The starting design was a 122-residue nanobody directed against Protein F-93. Every structure and binding effect described here came from computation, not measurement.

Target sequence: MKSTPFFYPEAIVLAYLYDNEGIATYDLYKKVNAEFPMSTATFYDAKKFLIQEGFVKERQERGEKRLYLTEKGKLFAISLKTAIETYKQIKKR

Starting nanobody sequence: QVQLQESGGGLVQAGGSLRLSCAASGTIDSILFRGWYRQAPGKERELVASITGVGITNYADSVKGRFTISRDNAKNTVYLQMNSLKPEDTAVYYCAVLSMIPTDRPRFLLYWGQGTQVTVSS

The two are predicted to dock like this:
Amino acid sequence: MKSTPFFYPEAIVLAYLYDNEGIATYDLYKKVNAEFPMSTATFYDAKKFLIQEGFVKERQERGEKRLYLTEKGKLFAISLKTAIETYKQIKKR
Amino acid sequence: QVQLQESGGGLVQAGGSLRLSCAASGTIDSILFRGWYRQAPGKERELVASITGVGITNYADSVKGRFTISRDNAKNTVYLQMNSLKPEDTAVYYCAVLSMIPTDRPRFLLYWGQGTQVTVSS
Repeated sequence: MKSTPFFYPEAIVLAYLYDNEGIATYDLYKKVNAEFPMSTATFYDAKKFLIQEGFVKERQERGEKRLYLTEKGKLFAISLKTAIETYKQIKKR
Repeated sequence: QVQLQESGGGLVQAGGSLRLSCAASGTIDSILFRGWYRQAPGKERELVASITGVGITNYADSVKGRFTISRDNAKNTVYLQMNSLKPEDTAVYYCAVLSMIPTDRPRFLLYWGQGTQVTVSS
């Protein structure tokens, strides 16, 4: 089975931010990579895309770059997270 | 360019039912999900229900057991069956589709309908 469109790196990164607002950028990478392996280049490209498209914002706080959902991002992140979590349960079977 | 058109809104008594439809004017490839959102006066827009390209659904807690999202891919249409309506469901309901074109410069394509008013009287 080939991957489906809703598992693009950009969708995965957006979904994983749902319950992790304020996380340091590299810590989000580690969480994502543990479940959906990707290069650092792929992850940072996905982050850049999400910022450019207005789903994610990045702030410098306490010496680190930290990620937040925008209002636009909040509208869509939970639906993507639900899809990803359902897929993971199916794959374990 | 693909456009979304909602229909089926209106005035209904509490306890009643409505069925919203959202038709796309053409095929949208690589759909991540389709969804219904609503916005009441003075409130932020919120997710009501969504369905992914592979049929996985999500519902707001306030509508679980009362609302059902479904799709007809052949007609490029998504539906929201709203049962046991309450005055608190009064809002403008918006259809949305999020798709992604995976290229050298990937793009999200976000489509919104114009909205349809649902008014539930007590």

Residues are numbered sequentially along each chain, not by an antibody scheme. The nanobody lay along a target helix, with CDR1 Phe33 against target Phe76, Ser79 and Leu80, and framework Tyr37 and Trp112 against target Leu75 and Phe76. Tyr37 also hydrogen-bonded to the backbone of Leu75, and CDR2 Ser50 to target Ser79. CDR3 reached a neighboring, largely hydrophobic patch, where Phe108 met target Glu10, Phe49, Leu50 and Phe55. Each mutant was made from, and compared with, the best design so far, called the incumbent.

## Mutant 1: Gly53Ile/Leu110Val

Gly53 in CDR2 had no steady contact, while Leu110 in CDR3 rested on target Phe76. The binder carrying both edits was predicted to roughly match the incumbent in binding, and neither was kept. Ile53 reached target Phe6, and Val110 still met Phe76, suggesting that a shorter aliphatic side chain could serve there.

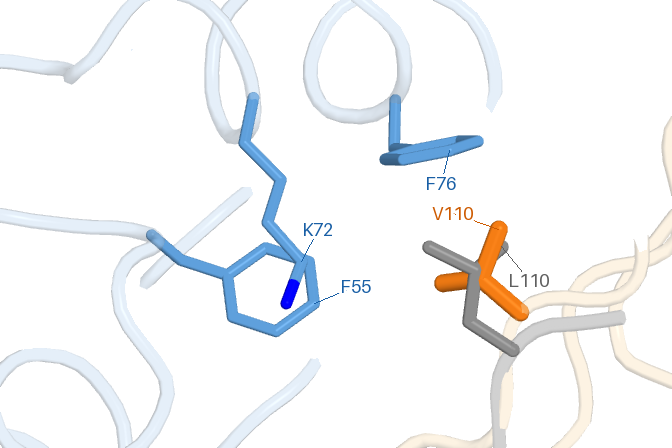
Leu110Val near target Phe55, Lys72 and Phe76, with the old side chain gray, the new one orange and target residues blue. In every panel, a dashed line is a polar contact in that particular model; the text follows the consensus of the predictions, so the two can differ.

## Mutant 2: Leu32Tyr/Phe108Thr

Leu32 in CDR1 touched target Phe6, and Phe108 covered the patch around target Phe49 and Leu50. This mutant's predicted grip was far looser, and it was discarded. No reliable pose emerged. Threonine was probably too small and polar to replace the ring, although the bulkier Tyr32 may also have interfered.

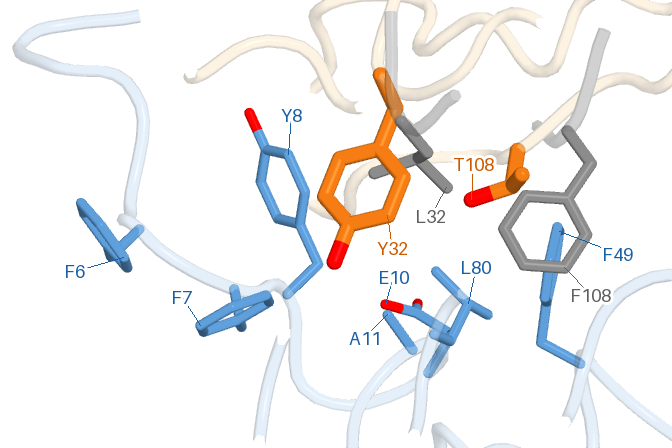
Leu32Tyr/Phe108Thr with target Phe6, Phe7, Tyr8, Glu10, Ala11, Phe49 and Leu80.

## Mutant 3: Ser30Asp/Ser50Asp/Thr57Leu/Phe108Thr

Ser30 in CDR1 and Thr57 in CDR2 only grazed target Tyr8 and Thr82, respectively. Ser50 hydrogen-bonded to target Ser79, and Phe108 occupied its patch. With these edits present, the modelled hold loosened greatly, so the incumbent stayed. The complex could not be modelled with confidence. Losing Phe108 was again a plausible cause, as was burying a charge at position 50.

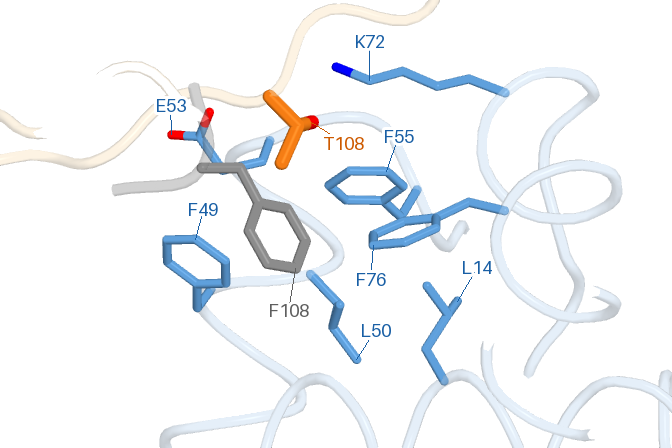
Phe108Thr with target Leu14, Phe49, Leu50, Glu53, Phe55 and Phe76.

## Mutant 4: Pro102Asp

Pro102 in CDR3 lay against target Tyr8. Were this edit adopted, the target was expected to be held more weakly, and it was rejected. Asp102 kept the contact and added a hydrogen bond to Tyr8, but binder Ile56 lost target Ala83. The new bond may not have repaid the cost of stripping water from a carboxylate and giving up proline's rigidity.

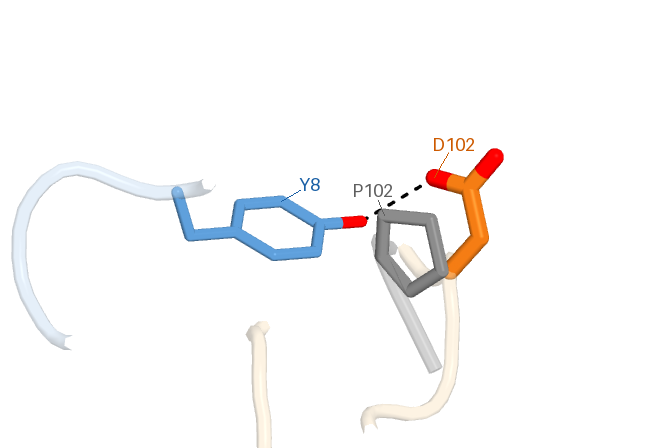
Pro102Asp beside target Tyr8, with the old binder laid onto the new pose.

## Mutant 5: Leu32Val/Arg34Met/Leu98Phe/Leu110Val

Leu32 touched target Phe6, and Arg34 in CDR1 had no steady partner. In CDR3, Leu98 brushed target Phe55 and Phe76, while Leu110 rested on Phe76. The binder carrying these edits was predicted to outperform the incumbent and replaced it.

Phe98 now pressed against target Phe76 and Leu80, Val32 met target Phe7, Val110 retained Phe76, and Met34 made no steady contact. Elsewhere, binder Thr52 gained target Ala83, Met100 gained target Ala11, and the Ile101 backbone hydrogen-bonded to target Tyr8. Binder Glu44 no longer lay near the like-charged target Glu71, although some CDR2 packing on target Thr82 and Ala83 was lost. Fuller coverage of a hydrophobic surface by Phe98 was a plausible explanation, but no edit was tested alone.

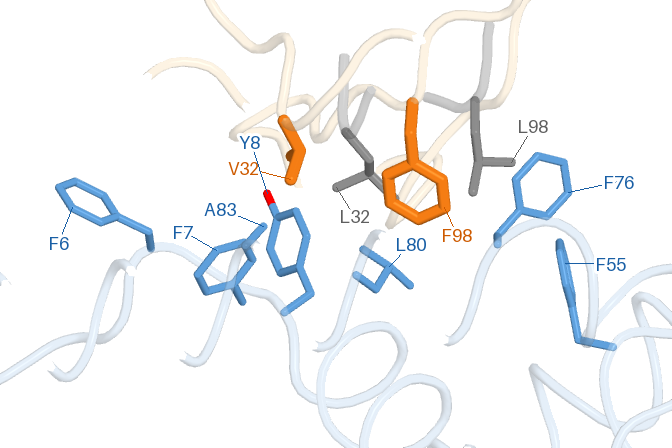
Leu32Val/Leu98Phe with target Phe6, Phe7, Tyr8, Phe55, Phe76, Leu80 and Ala83.

## Mutant 6: Thr52Asp/Ile56Phe/Asn58Gln/Arg107Gln

In CDR2, Thr52 touched target Ala83, Ile56 touched target Thr82, and Asn58 lay on target Ile78 while hydrogen-bonding to Thr82. Arg107 in CDR3 met target Tyr8 and formed a salt bridge with target Glu10. The computed grip became far looser, and the mutant was dropped. Its placement was uncertain, but removing the salt bridge or crowding the helix with larger or charged side chains could have been responsible.

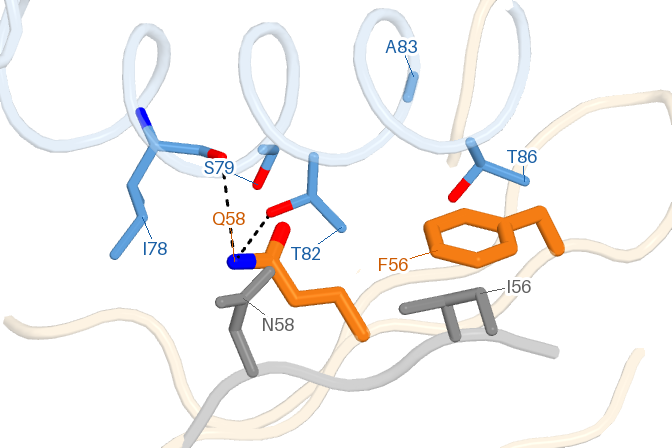
Asn58Gln/Ile56Phe with target Ile78, Ser79, Thr82, Ala83 and Thr86.

## Mutant 7: Val54Leu

Val54 in CDR2 rested on target Thr86. With leucine present, the predicted hold was about the same, and valine stayed. Leu54 touched the same threonine, so its extra carbon apparently found little more to cover.

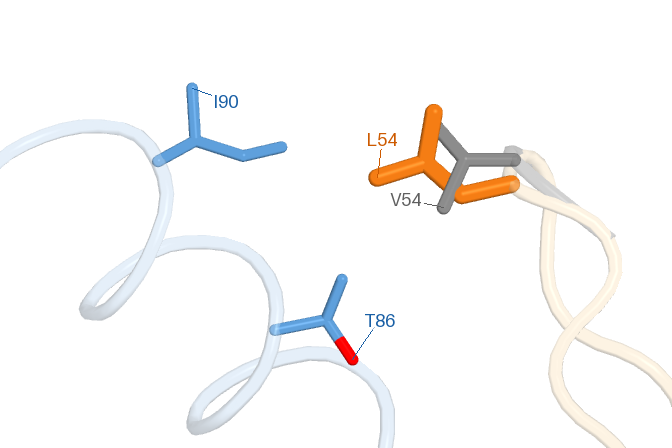
Val54Leu beside target Thr86 and Ile90.

## Mutant 8: Pro106Gly

Pro106 in CDR3 had no steady contact in the incumbent. With glycine adopted, the target was expected to be held more tightly, and this mutant became the incumbent. Gly106 itself only skimmed target Phe49. However, binder Ile31 and Met34 gained target Met1, and Val54 gained target Ser3, while the Ile101 hydrogen bond disappeared. The benefit seemed indirect: a more flexible CDR3 may have let the binder settle differently.

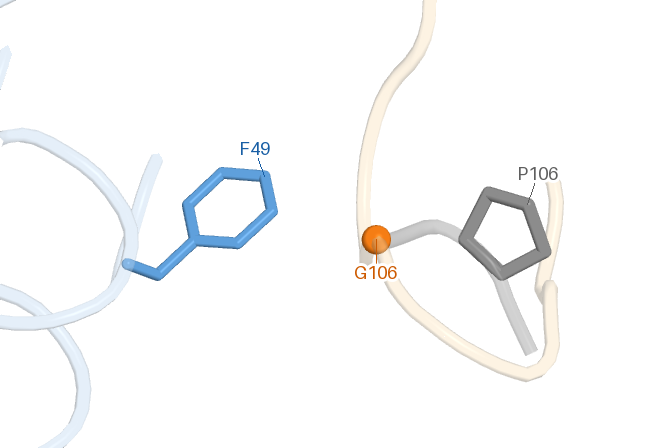
Pro106Gly beside target Phe49.

## Mutant 9: Arg105Asp

Arg105 in CDR3 formed a salt bridge with target Glu53. The binder carrying aspartate was predicted to bind about as well as the incumbent, which was retained. Asp105 only grazed target Glu10, binder Arg107 gained target Phe49, and the recent contacts with target Met1 and Ser3 vanished. Tolerance of a charge reversal suggested that the salt bridge contributed little.

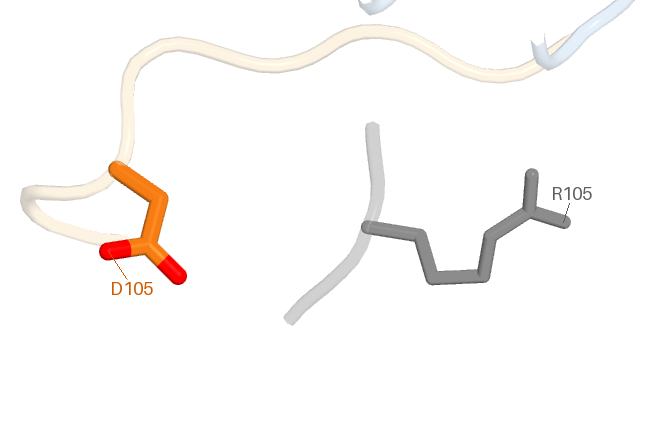
Arg105Asp, with the old binder laid onto the new pose and no target residue close enough to draw.

## Mutant 10: Ile28Leu/Thr52Leu

Ile28 in CDR1 had no steady partner, and Thr52 touched target Ala83. The modelled grip was neither appreciably tighter nor looser, and the edits were set aside. Leu28 stayed out of contact, whereas Leu52 spread across target Thr82, Ala83 and Thr86. Binder Glu44, Arg45 and Val54 gained target Glu71, Leu75 and Tyr87, respectively, but contacts with target Met1 and Ser3 were lost. Gains and losses may have cancelled.

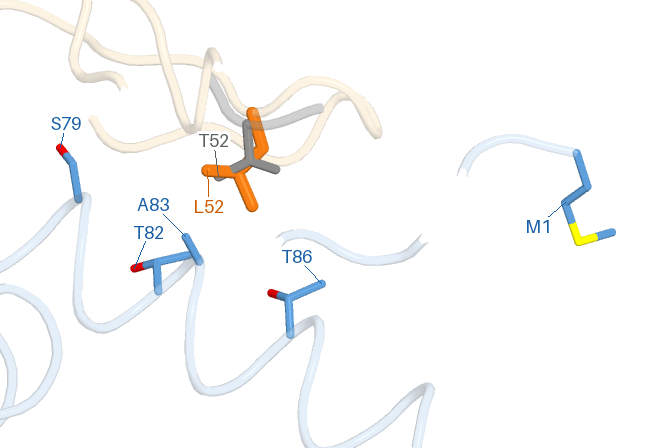
Thr52Leu with target Met1, Ser79, Thr82, Ala83 and Thr86.

## Mutant 11: Ile31Leu/Phe33Ile/Ser50Gly/Ile56Val

Ile31 in CDR1 touched target Met1, and Phe33 covered target Phe76, Ser79 and Leu80. Ser50 hydrogen-bonded to that serine, and Ile56 met target Thr82. With these edits present, the predicted hold weakened sharply, and none was kept. No dependable pose was found. Shrinking three side chains along one helix probably left gaps, besides removing the serine hydroxyl.

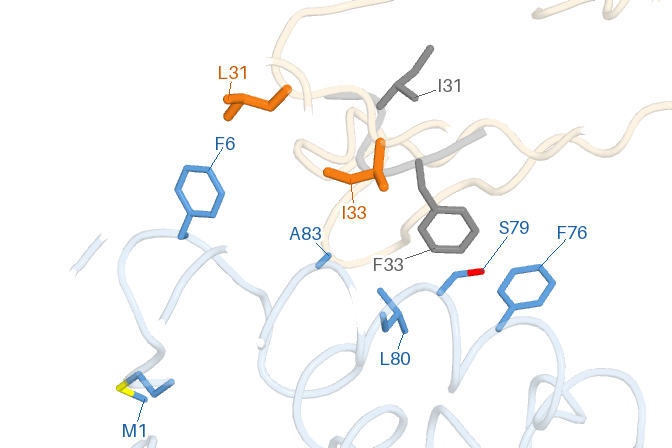
Phe33Ile/Ile31Leu with target Met1, Phe6, Phe76, Ser79, Leu80 and Ala83.

## Mutant 12: Phe108Trp

Phe108 sat among target Glu10, Ala11, Phe49, Leu50 and Phe55. Were tryptophan adopted, the target was expected to be held far more weakly, so phenylalanine stayed. Trp108 reached target Leu14 but lost Phe49, and the binder's contacts with target Met1 and Ser3 disappeared. This single edit suggested that the site demanded a particular shape, which a larger aromatic ring did not supply.

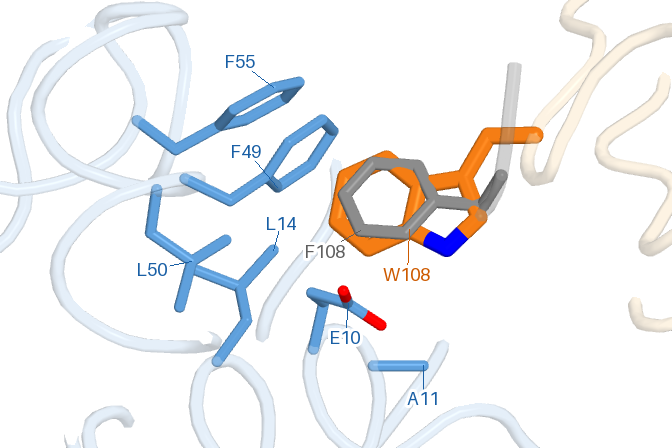
Phe108Trp among target Glu10, Ala11, Leu14, Phe49, Leu50 and Phe55.

## Mutant 13: Ile51Thr/Thr52Ile/Arg107Ser/Phe108Gln

Ile51 in CDR2 brushed target Met1, Thr52 touched target Ala83, Arg107 paired with target Glu10 and lay on Tyr8, and Phe108 filled its site. The binder carrying these edits was predicted to fall far short of the incumbent and was rejected. Ile52 kept Ala83, but Thr51 and Gln108 had no steady contacts, and Ser107 only grazed target Phe49. The pose shifted, with binder Leu109 moving onto Phe49 and CDR1 losing target Met1 and Phe7. Short or polar replacements at 107 and 108 had probably unseated CDR3.

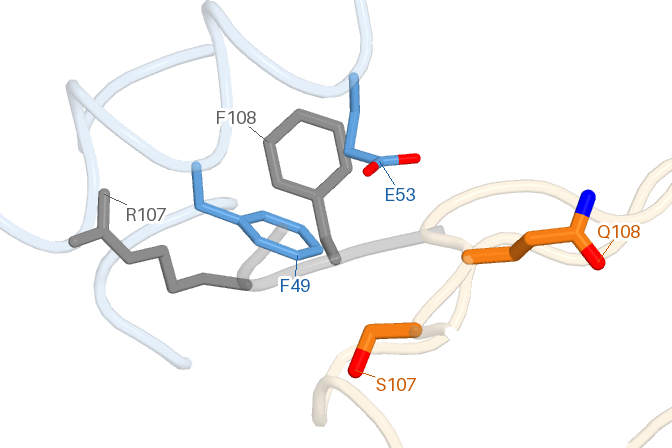
Phe108Gln/Arg107Ser near target Phe49 and Glu53, with the old binder laid onto the new pose.

## Mutant 14: Phe98Gly/Met100Phe

In CDR3, Phe98 lay on target Phe76 and Leu80, and Met100 on target Phe7, Tyr8 and Ala11. The computed grip was far looser, and the incumbent stood. The mutant could not be placed reliably. Glycine may have left a cavity, or a rigid ring may have fitted poorly where methionine could bend.

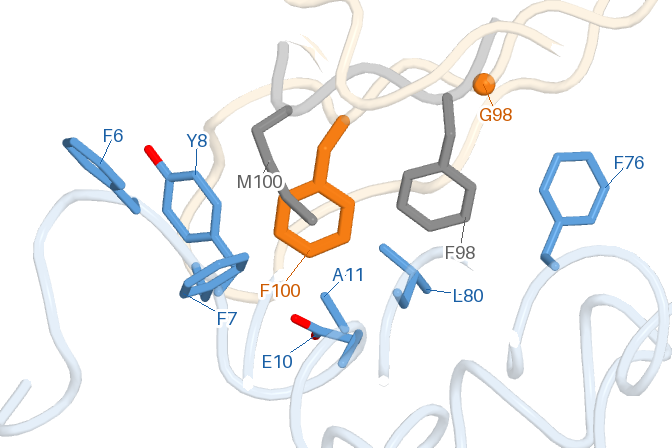
Met100Phe/Phe98Gly with target Phe6, Phe7, Tyr8, Ala11, Phe76 and Leu80.

## Mutant 15: Val54Leu/Leu109Tyr

Val54 now touched target Ser3, while Leu109 in CDR3 had no steady partner. With both edits present, the predicted hold tightened, and the mutant became the incumbent. Leu54 spanned target Ser3 and Thr86, whereas Tyr109 made no steady contact. Val54Leu alone had been neutral before Pro106Gly, so the gain could have reflected the changed background, an indirect effect of Tyr109, or both.

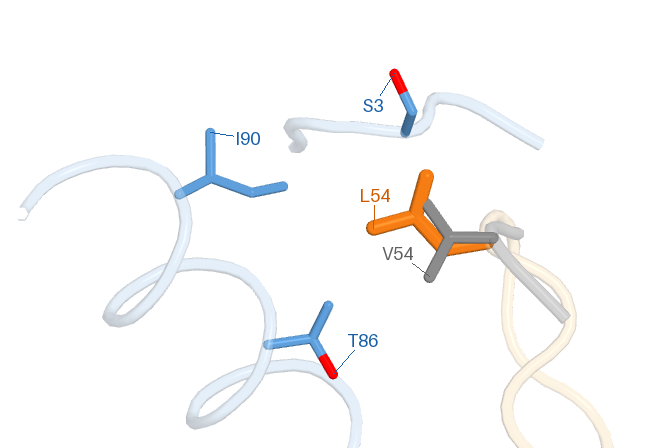
Val54Leu with target Ser3, Thr86 and Ile90.

## Mutant 16: Gly53Ile

Gly53 lightly touched target Met1 and Lys2. Were isoleucine adopted, the target was expected to be held more weakly, and the edit was rejected. Ile53 merely brushed target Ser3, which did little to explain the decline. It had been tolerated alongside Leu110Val in the first mutant, so any need for glycine probably depended on the surroundings.

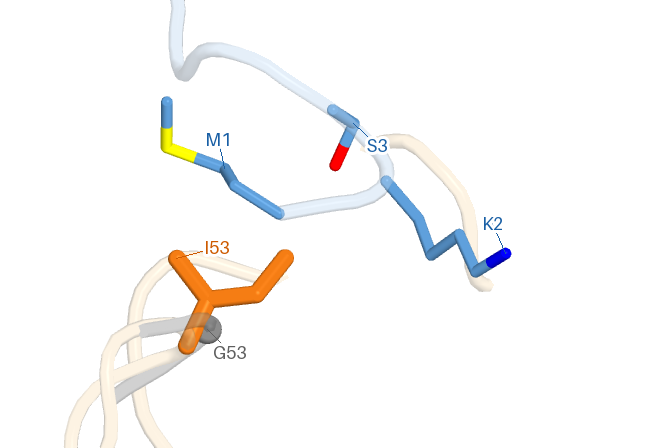
Gly53Ile near target Met1, Lys2 and Ser3.

## Mutant 17: Gly53Gln/Arg105His/Phe108Val/Val110Tyr

Gly53 skimmed target Met1 and Lys2, and Arg105 skimmed target Phe49 and Glu53. Phe108 filled its site, and Val110 rested on target Phe76. The binder carrying these edits was predicted to underperform the incumbent by a wide margin and was discarded. Tyr110 touched target Phe55, Lys72 and Phe76 and hydrogen-bonded to the lysine, but Gln53, His105 and Val108 had no steady contacts. Binder Met100 lost target Ala11, and Arg107 lost target Glu10. Tyrosine's new contacts apparently could not compensate, most plausibly for the vacancy at 108.

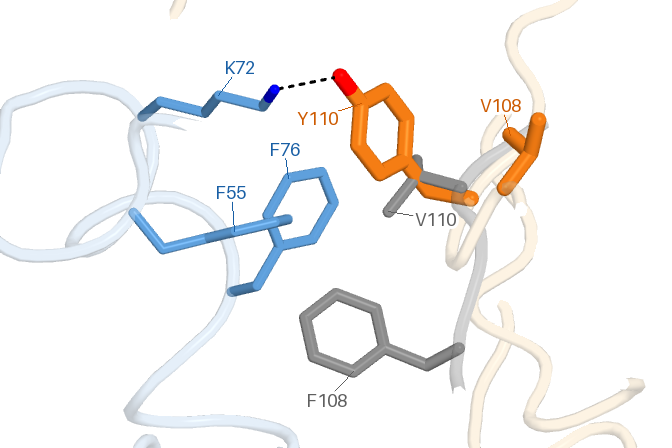
Phe108Val/Val110Tyr near target Phe55, Lys72 and Phe76, with the old binder laid onto the new pose.

## Mutant 18: Phe33Glu/Leu54Asn/Ile56Asn/Arg107Leu

Phe33 covered target Phe76, Ser79 and Leu80, and Leu54 spanned target Ser3 and Thr86. Ile56 met target Thr82, and Arg107 lay on target Tyr8 and Glu10. The modelled grip was far looser, and the incumbent remained. No trustworthy pose resulted. A carboxylate facing Phe76 and Leu80 was probably costly, although the other edits could have contributed.

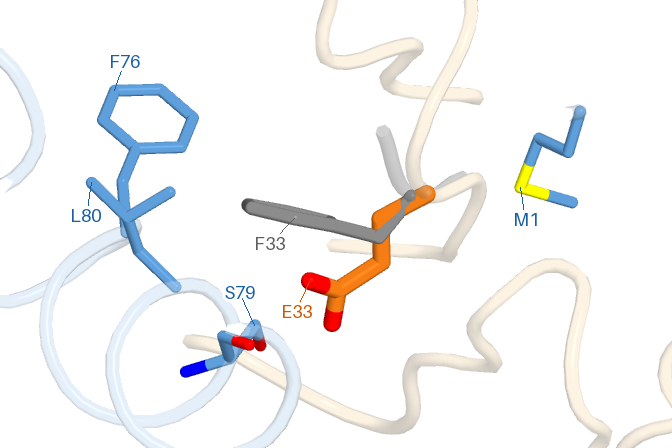
Phe33Glu near target Met1, Phe76, Ser79 and Leu80, with the mutant laid onto the earlier design's pose.

## The resulting design

Mutant 15 was the best overall, carrying Leu32Val/Arg34Met/Val54Leu/Leu98Phe/Pro106Gly/Leu109Tyr/Leu110Val. It was predicted to bind far better than the starting design, with a confidently modelled interface.

Final nanobody sequence: QVQLQESGGGLVQAGGSLRLSCAASGTIDSIVFMGWYRQAPGKERELVASITGLGITNYADSVKGRFTISRDNAKNTVYLQMNSLKPEDTAVYYCAVFSMIPTDRGRFYVYWGQGTQVTVSS

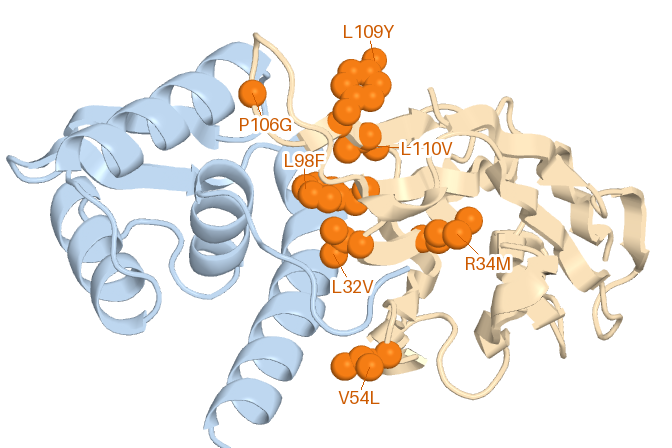
The whole final complex, with the target pale blue, the binder pale orange and side chains differing from the start as orange spheres.

The predictions favored close hydrophobic coverage of two adjoining surfaces. On the helix bearing target Leu75, Phe76 and Leu80, they favored aromatic binder residues at 33, 37, 98 and 112, supported by an aliphatic residue at 110. Tyr37, Ser50 and Asn58 supplied hydrogen bonds along that helix, with uncharged side chains at 52, 54 and 56 beside them. At the patch formed by target Ala11, Phe49, Leu50 and Phe55, they favored phenylalanine at 108. Every mutant replacing it fared far worse, although only tryptophan was tested alone. Nearby, the preferred design kept flexible Met100, rigid Pro102 and long, positive Arg107 around target Tyr8, with glycine at 106 and, in CDR2, at 53.

The predictions argued against resizing the side chain at 108 or placing aspartate at 102. Less directly, because those edits came in groups, they argued against shrinking or adding charge to the residues facing the helix. An extra hydrogen bond or contact was not enough in itself: this target appeared to reward side chains that fitted without disturbing the rest of the interface.